Side-chain variation in a minibinder against a bacterial metal-binding protein

The target was a bacterial metal-binding protein, represented by this sequence: MMGLLVKRREFMFAAAAFLAFPVDIAHSQVEPPIHVVKGRGCECCEAWVDYLREQGFTVTDEVSMGTLLIRHKMDQGVPVKAFSCHTGTVDGYVLEGHVPAADIRRLLVERPDAFGLSVPDMPYGSPGMGSEDSRDAYDVLLIKRDGSLGVFTSYPSA

The starting design was a minibinder of 65 residues: QLENLYYGMSDEEKFEVMKEIVRRAFGGTDGMEDEEDVNKVTRLLMANMSLEEQAELFVKEFILQ

Co-folded model of the target and the binder:
């Protein structure tokens, strides 16, 4: 009889823990997941994935071989002038290259009628590319439906 | 192995081989008529492949065609 009463007490503590759990969930912000297509062994691509996870995003990734990575970028509507080393997607938007988390979040709030964002090439000091404190100037570009590029955010040199 | 033909190329020769592959794959695509755009795509292709992957692509596209 003693062992049965101890098990019942343990169940009651577990039930109390469940009641606290829903309150914590209610304060959480849930964002759409990011999927990243990258080449094998791309260290700066993996650094950007790690950065996004540190910023609170859920990130999945996959490797694309040879010309298939280039084809994927084109299929997503990325103009060649906007190409970078990796291509992400979030909630139907393309994220080409080392896009800062703040710009991803602004994109998801504003929801422009566009393909998405690009940071062309690999500017030093963009997320996953060296140090923010020593950054070179770069722009985050909006990829418009007609394939033209506009400035979404400008980051001056540090 | 046939990949050794690629490994024995200079950096310039590897670039020209990969550039020809890019032209064959994307030459009819809008925005690929500019030599600088072809060069950018070629650099990105090579940066996203290991040397072994480049050699395998070379063999596939030039030898086993």
């Amino acid at each position: 009889m003693m062992g049965l009463l101890v098990k019942r007490r343990e169940f009651m503590f577990a039930a109390a823990a469940f009641l606290a759990f829903p309150v914590d969930i209610a304060h959480s912000q849930v964002e759409p997941p990011i999927h990243v297509v990258k080449g094998r062994g791309c260290e700066c691509c993996e650094a950007w994935v790690d950065y996004l996870r540190e910023q609170g995003f859920t990130v999945t990734d996959e490797v694309s071989m040879g010309t298939l990575l280039i084809r994927h970028k084109m299929d997503q509507g990325v103009p060649v002038k906007a190409f970078s080393c990796h291509t992400g997607t979030v909630d139907g938007y393309v994220l080409e290259g080392h896009v800062p988390a703040a710009d991803i979040r602004r994109l998801l709030v504003e929801r422009p009628d566009a393909f998405g964002l690009s940071v062309p090439d690999m500017p030093y000091g963009s997320p996953g590319m060296g140090s923010e404190d020593s950054r070179d100037a770069y722009d985050v570009l909006l990829i418009k439906r007609d394939g033209s590029l506009g400035v979404f955010t400008s980051y001056p040199s540090a | 192995q046939l990949e050794n033909l690629y490994y024995g190329m200079s950096d310039e020769e590897k670039f020209e081989v990969m550039k020809e592959i890019v032209r064959r794959a994307f030459g009819g695509t809008d925005g690929m008529e500019d030599e600088e755009d072809v060069n950018k795509v070629t650099r990105l292709l090579m940066a996203n492949m290991s040397l072994e992957e480049q050699a395998e692509l070379f063999v596939k596209e030039f030898i086993l065609q």

The site comprised a helical stretch of the target (T67, L69, I70, R71, M74), a patch formed by V80, K81 and F83, and loop residues including R40, M65, G66 and D121. The binder met it with helices 2 to 4 and their connecting loops. All structures and binding effects described here were computed, and none was measured. Each variant was made from, and compared with, the best design so far, termed the incumbent. Mutations always refer to the binder.

(1) F26W+D37F+L44F was predicted to be a large loss for binding. In the incumbent, F26 on helix 2 lay against target T67, I70, R71 and M74. On helix 3, D37 formed a salt bridge with target K81, and L44 rested on target F83. The variant could not be placed reliably. Three larger aromatic side chains may have crowded the interface, but none could be blamed individually.

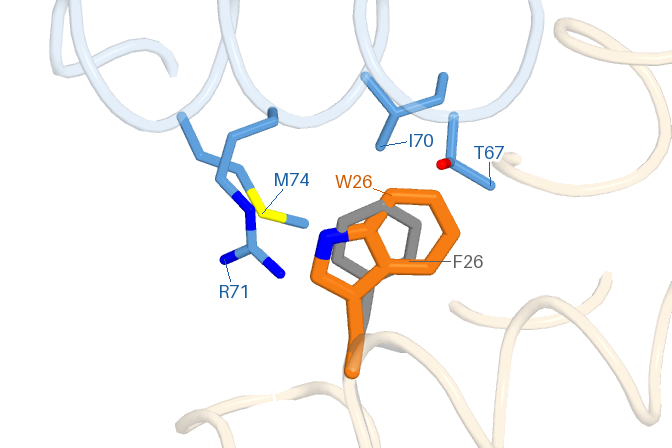
F26W overlaid on the incumbent's pose, with the old side chain in gray, the new one in orange and target T67, I70, R71 and M74 in blue. In every panel, a dashed line is a polar contact in that particular model; a bond that most other predictions lack is treated as absent in the text.

(2) For F26V, the model indicated impaired binding. Valine retained contact with target M74 but lost T67, I70 and R71, suggesting that a short, branched side chain could not span the helical surface covered by the ring. New contacts from binder A25 to target T67 and from binder M32 to target V80 did not make up the difference.

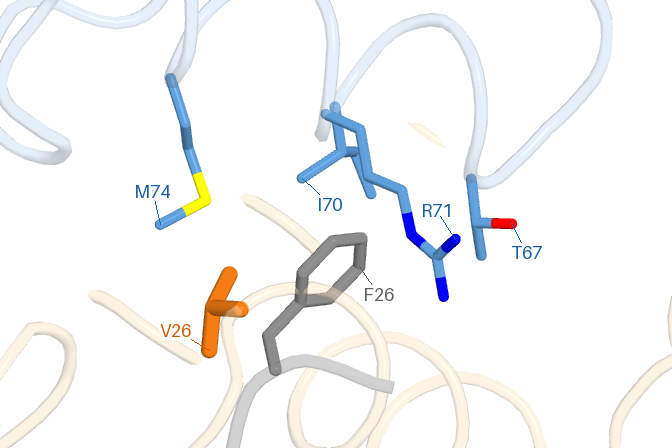
F26V beside target T67, I70, R71 and M74.

(3) With L45Y+E53D, predicted binding moved sharply downward. Tyrosine on helix 3 met target G66 and T67, as leucine had. Aspartate on helix 4 preserved the salt bridge to target R40 but lost glutamate's packing against R40 and M65. Either the shorter acid or the bulkier ring could have been responsible.

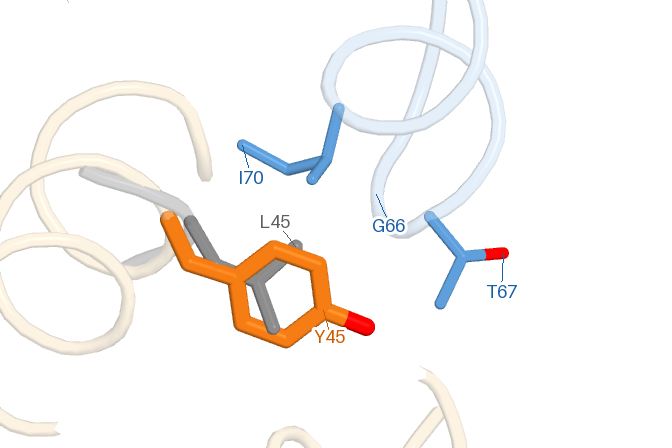
L45Y with target G66, T67 and I70.

(4) M32S amounted to a large loss in computed binding. The loop methionine had rested against target M74, and the serine variant yielded no dependable pose. A long nonpolar side chain was probably needed to cover this surface or to hold the binder's loop in place.

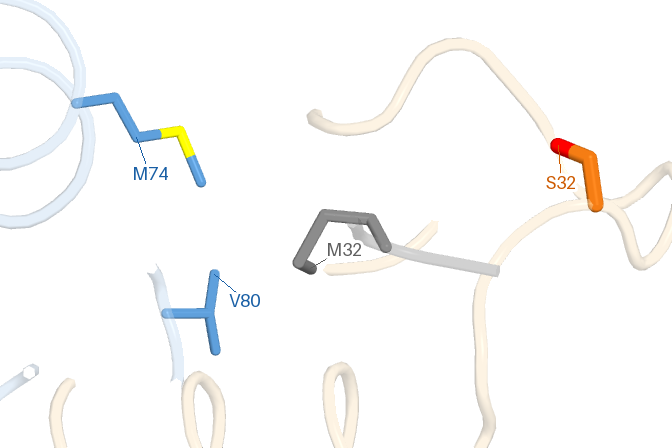
M32S superimposed on the incumbent's pose, near target M74 and V80.

(5) Modelling of F26V+D34Q+D37Y showed severely impaired binding. Besides the F26 ring, the variant removed two acids near target K81: D37, its salt-bridge partner, and D34, which only grazed it. Since F26V alone had been less damaging, the lost charges plausibly added to the harm, although the pose was too uncertain to confirm this.

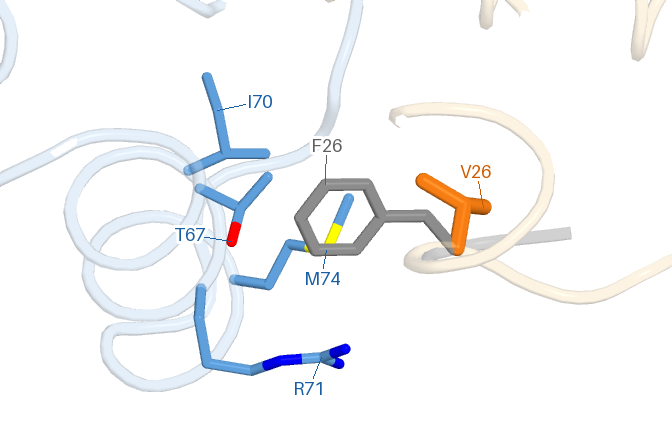
F26V overlaid on the incumbent's pose, with target T67, I70, R71 and M74.

(6) F26I+E53F sent predicted binding downward. Isoleucine only brushed target I70 and M74, covering little of the surface that F26 had occupied. Phenylalanine at position 53 still lay against target R40 and M65 but could not form the salt bridge. Both losses may have contributed.

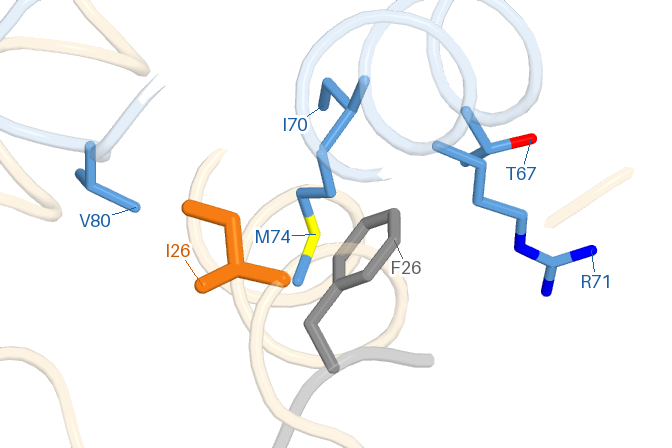
F26I among target T67, I70, R71, M74 and V80.

(7) N48S was a predicted gain for binding and was carried forward. At the end of helix 3, asparagine had contacted target G39 and L69 and hydrogen-bonded to the C85 backbone. Serine instead bonded to the backbone of target G66, while its own backbone bonded to that of target R40. The smaller residue apparently let the two main chains approach more closely.

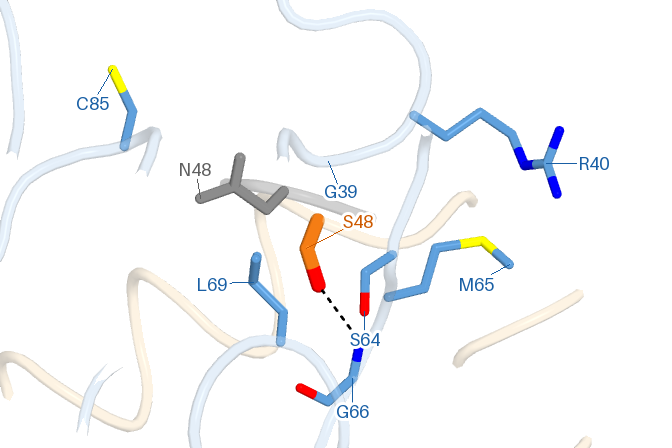
N48S with target G39, R40, S64, M65, G66, L69 and C85.

(8) For D30P+K40R, the model reported improved binding, and this variant became the incumbent. Arginine on helix 3 kept lysine's salt bridge to target D121 and its bonds to the V80 and F83 backbones, while packing shifted from target F83 to K81 and D121. Proline lightly touched target V80, where aspartate had made no lasting contact, and may have stiffened the loop. The two contributions were not separated.

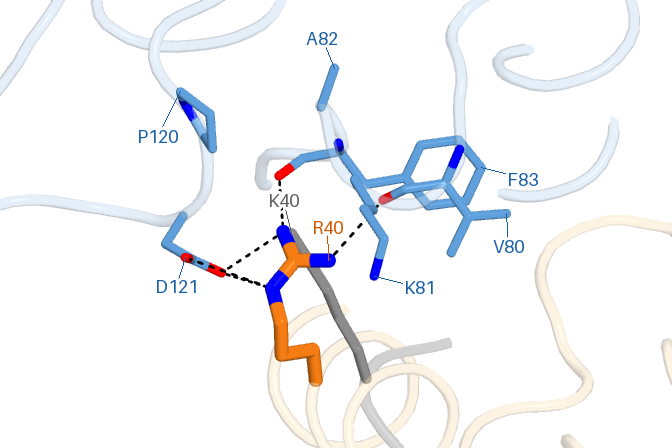
Binder K40R beside target V80, K81, F83 and D121.

(9) Under M32R, computed binding fell steeply. Methionine, which in this incumbent lay against target V80, gave way to an arginine with no stable partner. Binder F26 also lost target T67 and R71, and binder T29 lost target M74. Together with M32S, this suggested that the position required nonpolar character and that length alone was insufficient.

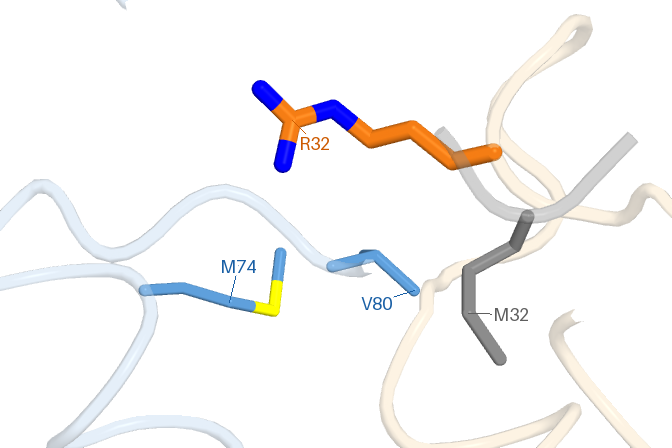
M32R near target M74 and V80.

(10) D37N+R40K+F62Y was a gain for modelled binding, and all three mutations were retained. Asparagine exchanged the salt bridge with target K81 for packing on V80. The restored lysine paired with target D121, lay against F83 and bonded to the K81 and F83 backbones, while binder S48 recovered its backbone bond to target R40. Position 62 had no steady target contact before or after. No single mutation could be credited, but arginine at binder position 40 was evidently dispensable.

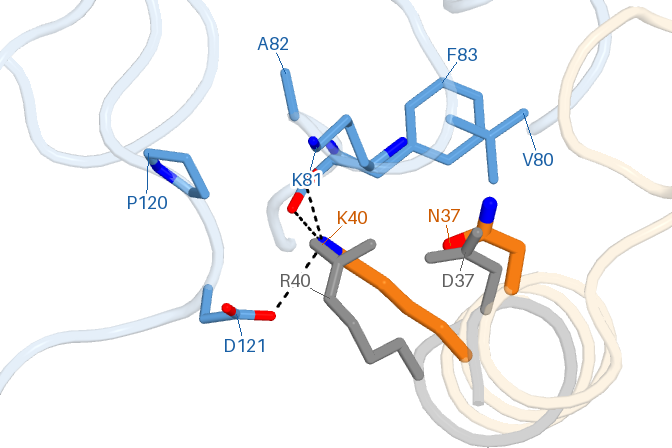
Binder R40K and D37N with target V80, K81, F83 and D121.

(11) The prediction for S48N was impaired binding. Asparagine again touched target G39 and L69 but gave up the hydrogen bonds to the R40 and G66 backbones. This reversal of variant 7 supported the inference that those bonds were worth more than the added packing.

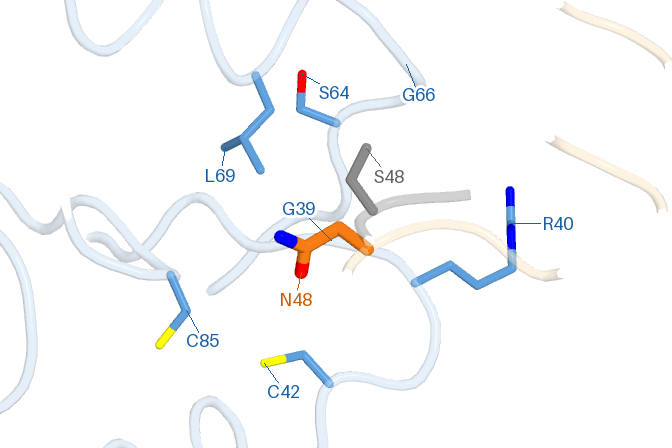
S48N beside target G39, R40, G66 and L69.

(12) With I21G+E53Y, expected binding dropped markedly. Tyrosine made no persistent contact, forfeiting the salt bridge to target R40 and the packing on R40 and M65. Glycine removed only a marginal contact with target T67, but its flexibility may also have destabilized helix 2.

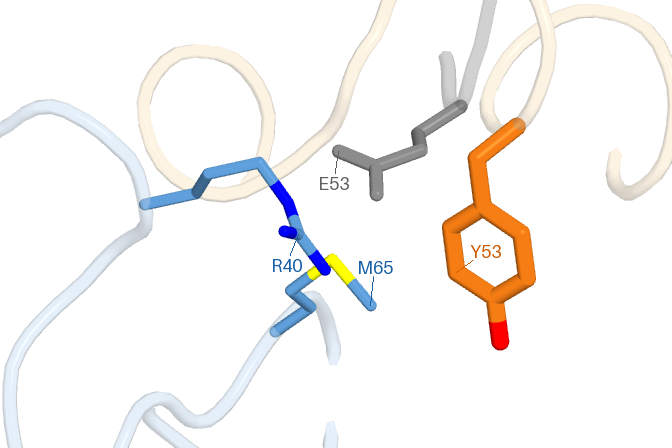
E53Y with target R40 and M65.

(13) M32A+E53Y was computed to be a heavy loss for binding. Alanine did not reach target V80. Tyrosine this time lay against target R40 and M65 and bonded to the S64 backbone, though it offered no negative charge. The binder shifted, and its F26 lost target T67 and R71, as it had with M32R, consistent with methionine helping to seat helix 2.

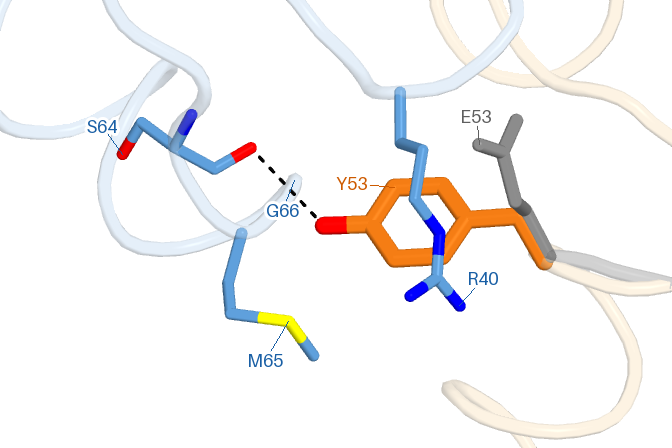
E53Y near target R40, S64, M65 and G66, with the incumbent laid onto the variant's pose.

(14) For L45Q+S48W, the model returned greatly impaired binding. Glutamine kept contact with target T67 but lost G66. Tryptophan spread across target G39, L69, I70, K73 and C85 at the expense of serine's hydrogen bonds, and binder M49 and E53 lost some packing. Its bulk may have propped the chains apart, although replacing a nonpolar leucine could also have mattered.

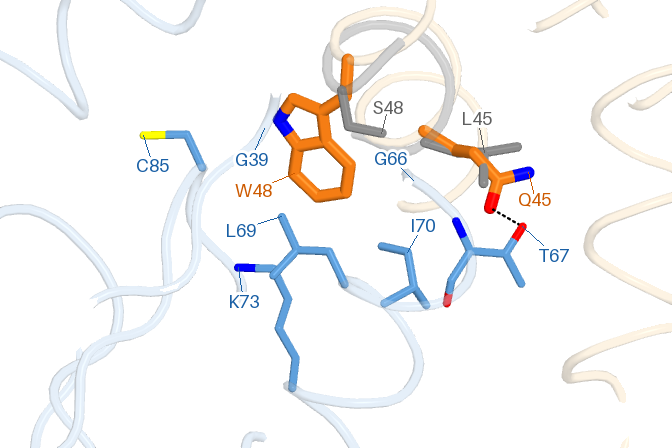
S48W and L45Q among target G39, G66, T67, L69, I70, K73 and C85.

(15) The predicted direction for Y7N+T29V+S48N was downward. Position 7 on helix 1 engaged the target in neither form, and valine met target M74 just as threonine had. Asparagine once more traded serine's hydrogen bonds for contact with target G39 and L69. That exchange, already unfavorable alone in variant 11, was the likeliest cause.

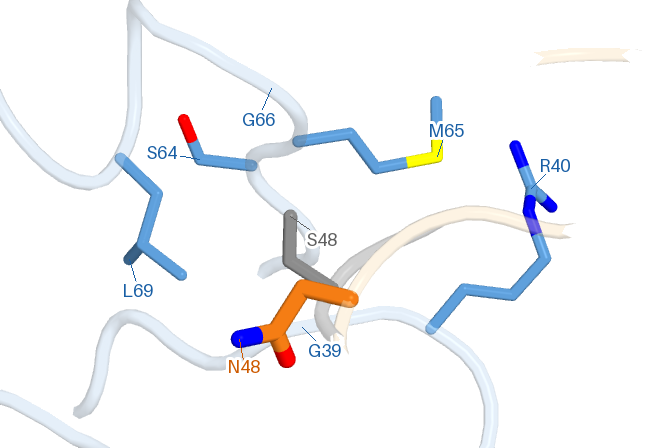
S48N with target G39, R40, S64, M65, G66 and L69.

(16) T29F was predicted to be roughly binding-neutral and was not adopted. The ring kept the loop's contact with target M74 and added V80, which binder K40 and V41 also newly engaged. The position thus tolerated bulk, but the contacts did not explain why no benefit followed.

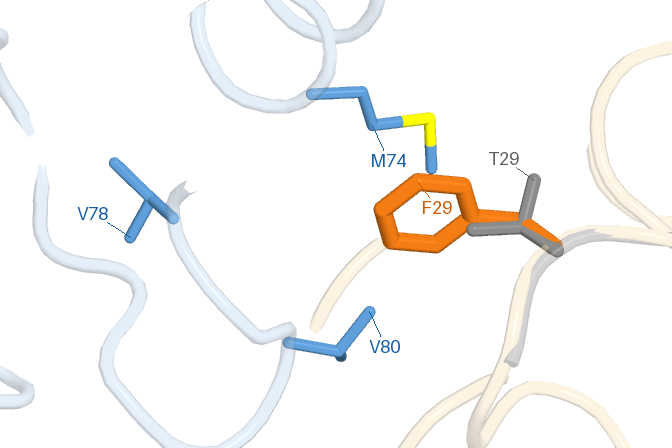
T29F beside target M74, V78 and V80.

(17) Modelling of M49N+E53W gave strongly impaired binding. Methionine had covered target M65 and G66, whereas asparagine merely grazed target R40. Tryptophan found no stable contact in place of glutamate's salt bridge. Binder S48 also lost its hydrogen bonds, suggesting that this whole end of the interface had loosened.

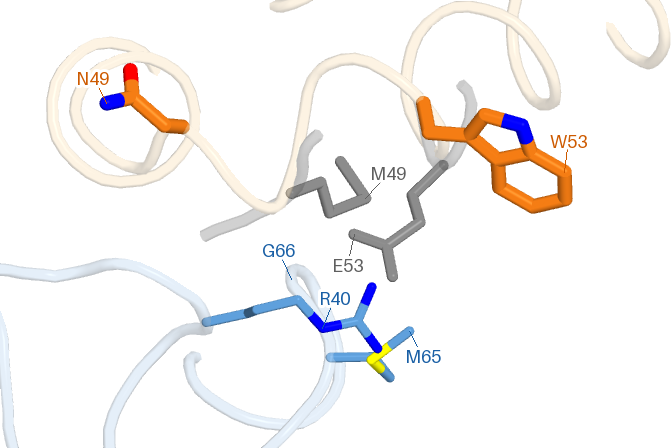
E53W and M49N near target R40, M65 and G66.

(18) A25Q+F26T moved computed binding far downward. Glutamine packed against target T67 and hydrogen-bonded to R71, both of which alanine had scarcely touched. Threonine, like valine earlier, retained only target M74, and hydrogen bonds from binder K40 and S48 were lost. The new polar contact seemingly could not compensate for the missing ring.

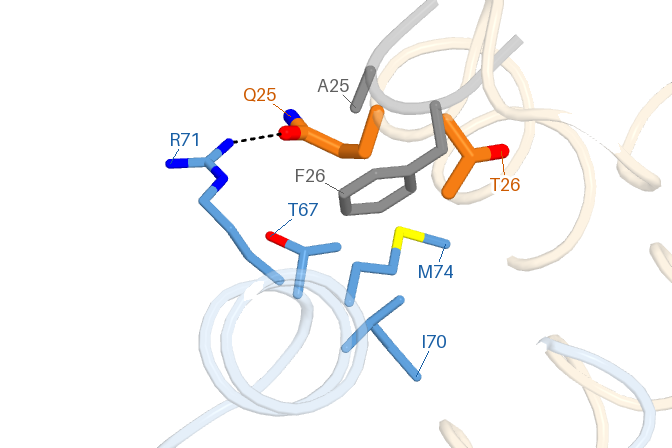
F26T and A25Q with target T67, I70, R71 and M74.

The best design overall was variant 10, which differed from the start by D30P+D37N+N48S+F62Y and was predicted to bind far better. Its sequence was: QLENLYYGMSDEEKFEVMKEIVRRAFGGTPGMEDEENVNKVTRLLMASMSLEEQAELFVKEYILQ

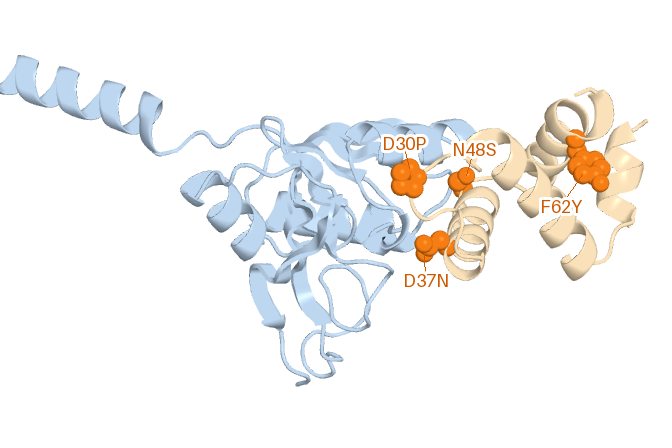
The final complex, with the target in pale blue, the binder in pale orange and side chains that differ from the start as orange spheres.

Taken together, the predictions favored a nonpolar center flanked by polar anchors. The center called for phenylalanine at binder position 26, spanning target T67, I70, R71 and M74, and methionine at 32, against target V80. Binder V41, L44, L45 and M49 extended this surface over target I70, F83, T67, G66 and M65, although none was varied alone. On one flank, a positive residue at position 40 paired with target D121, while position 37 did not need a charge. On the other, the preferred residues were a small serine at 48, hydrogen-bonded to the target backbone, and glutamate at 53, paired with target R40, though every replacement of that glutamate came with another mutation.

The predictions disfavored short, branched residues at 26, small or charged ones at 32, larger ones at 48, and variants with a shortened or aromatic side chain at 53. Added bulk did not improve predicted binding merely by touching more of the target.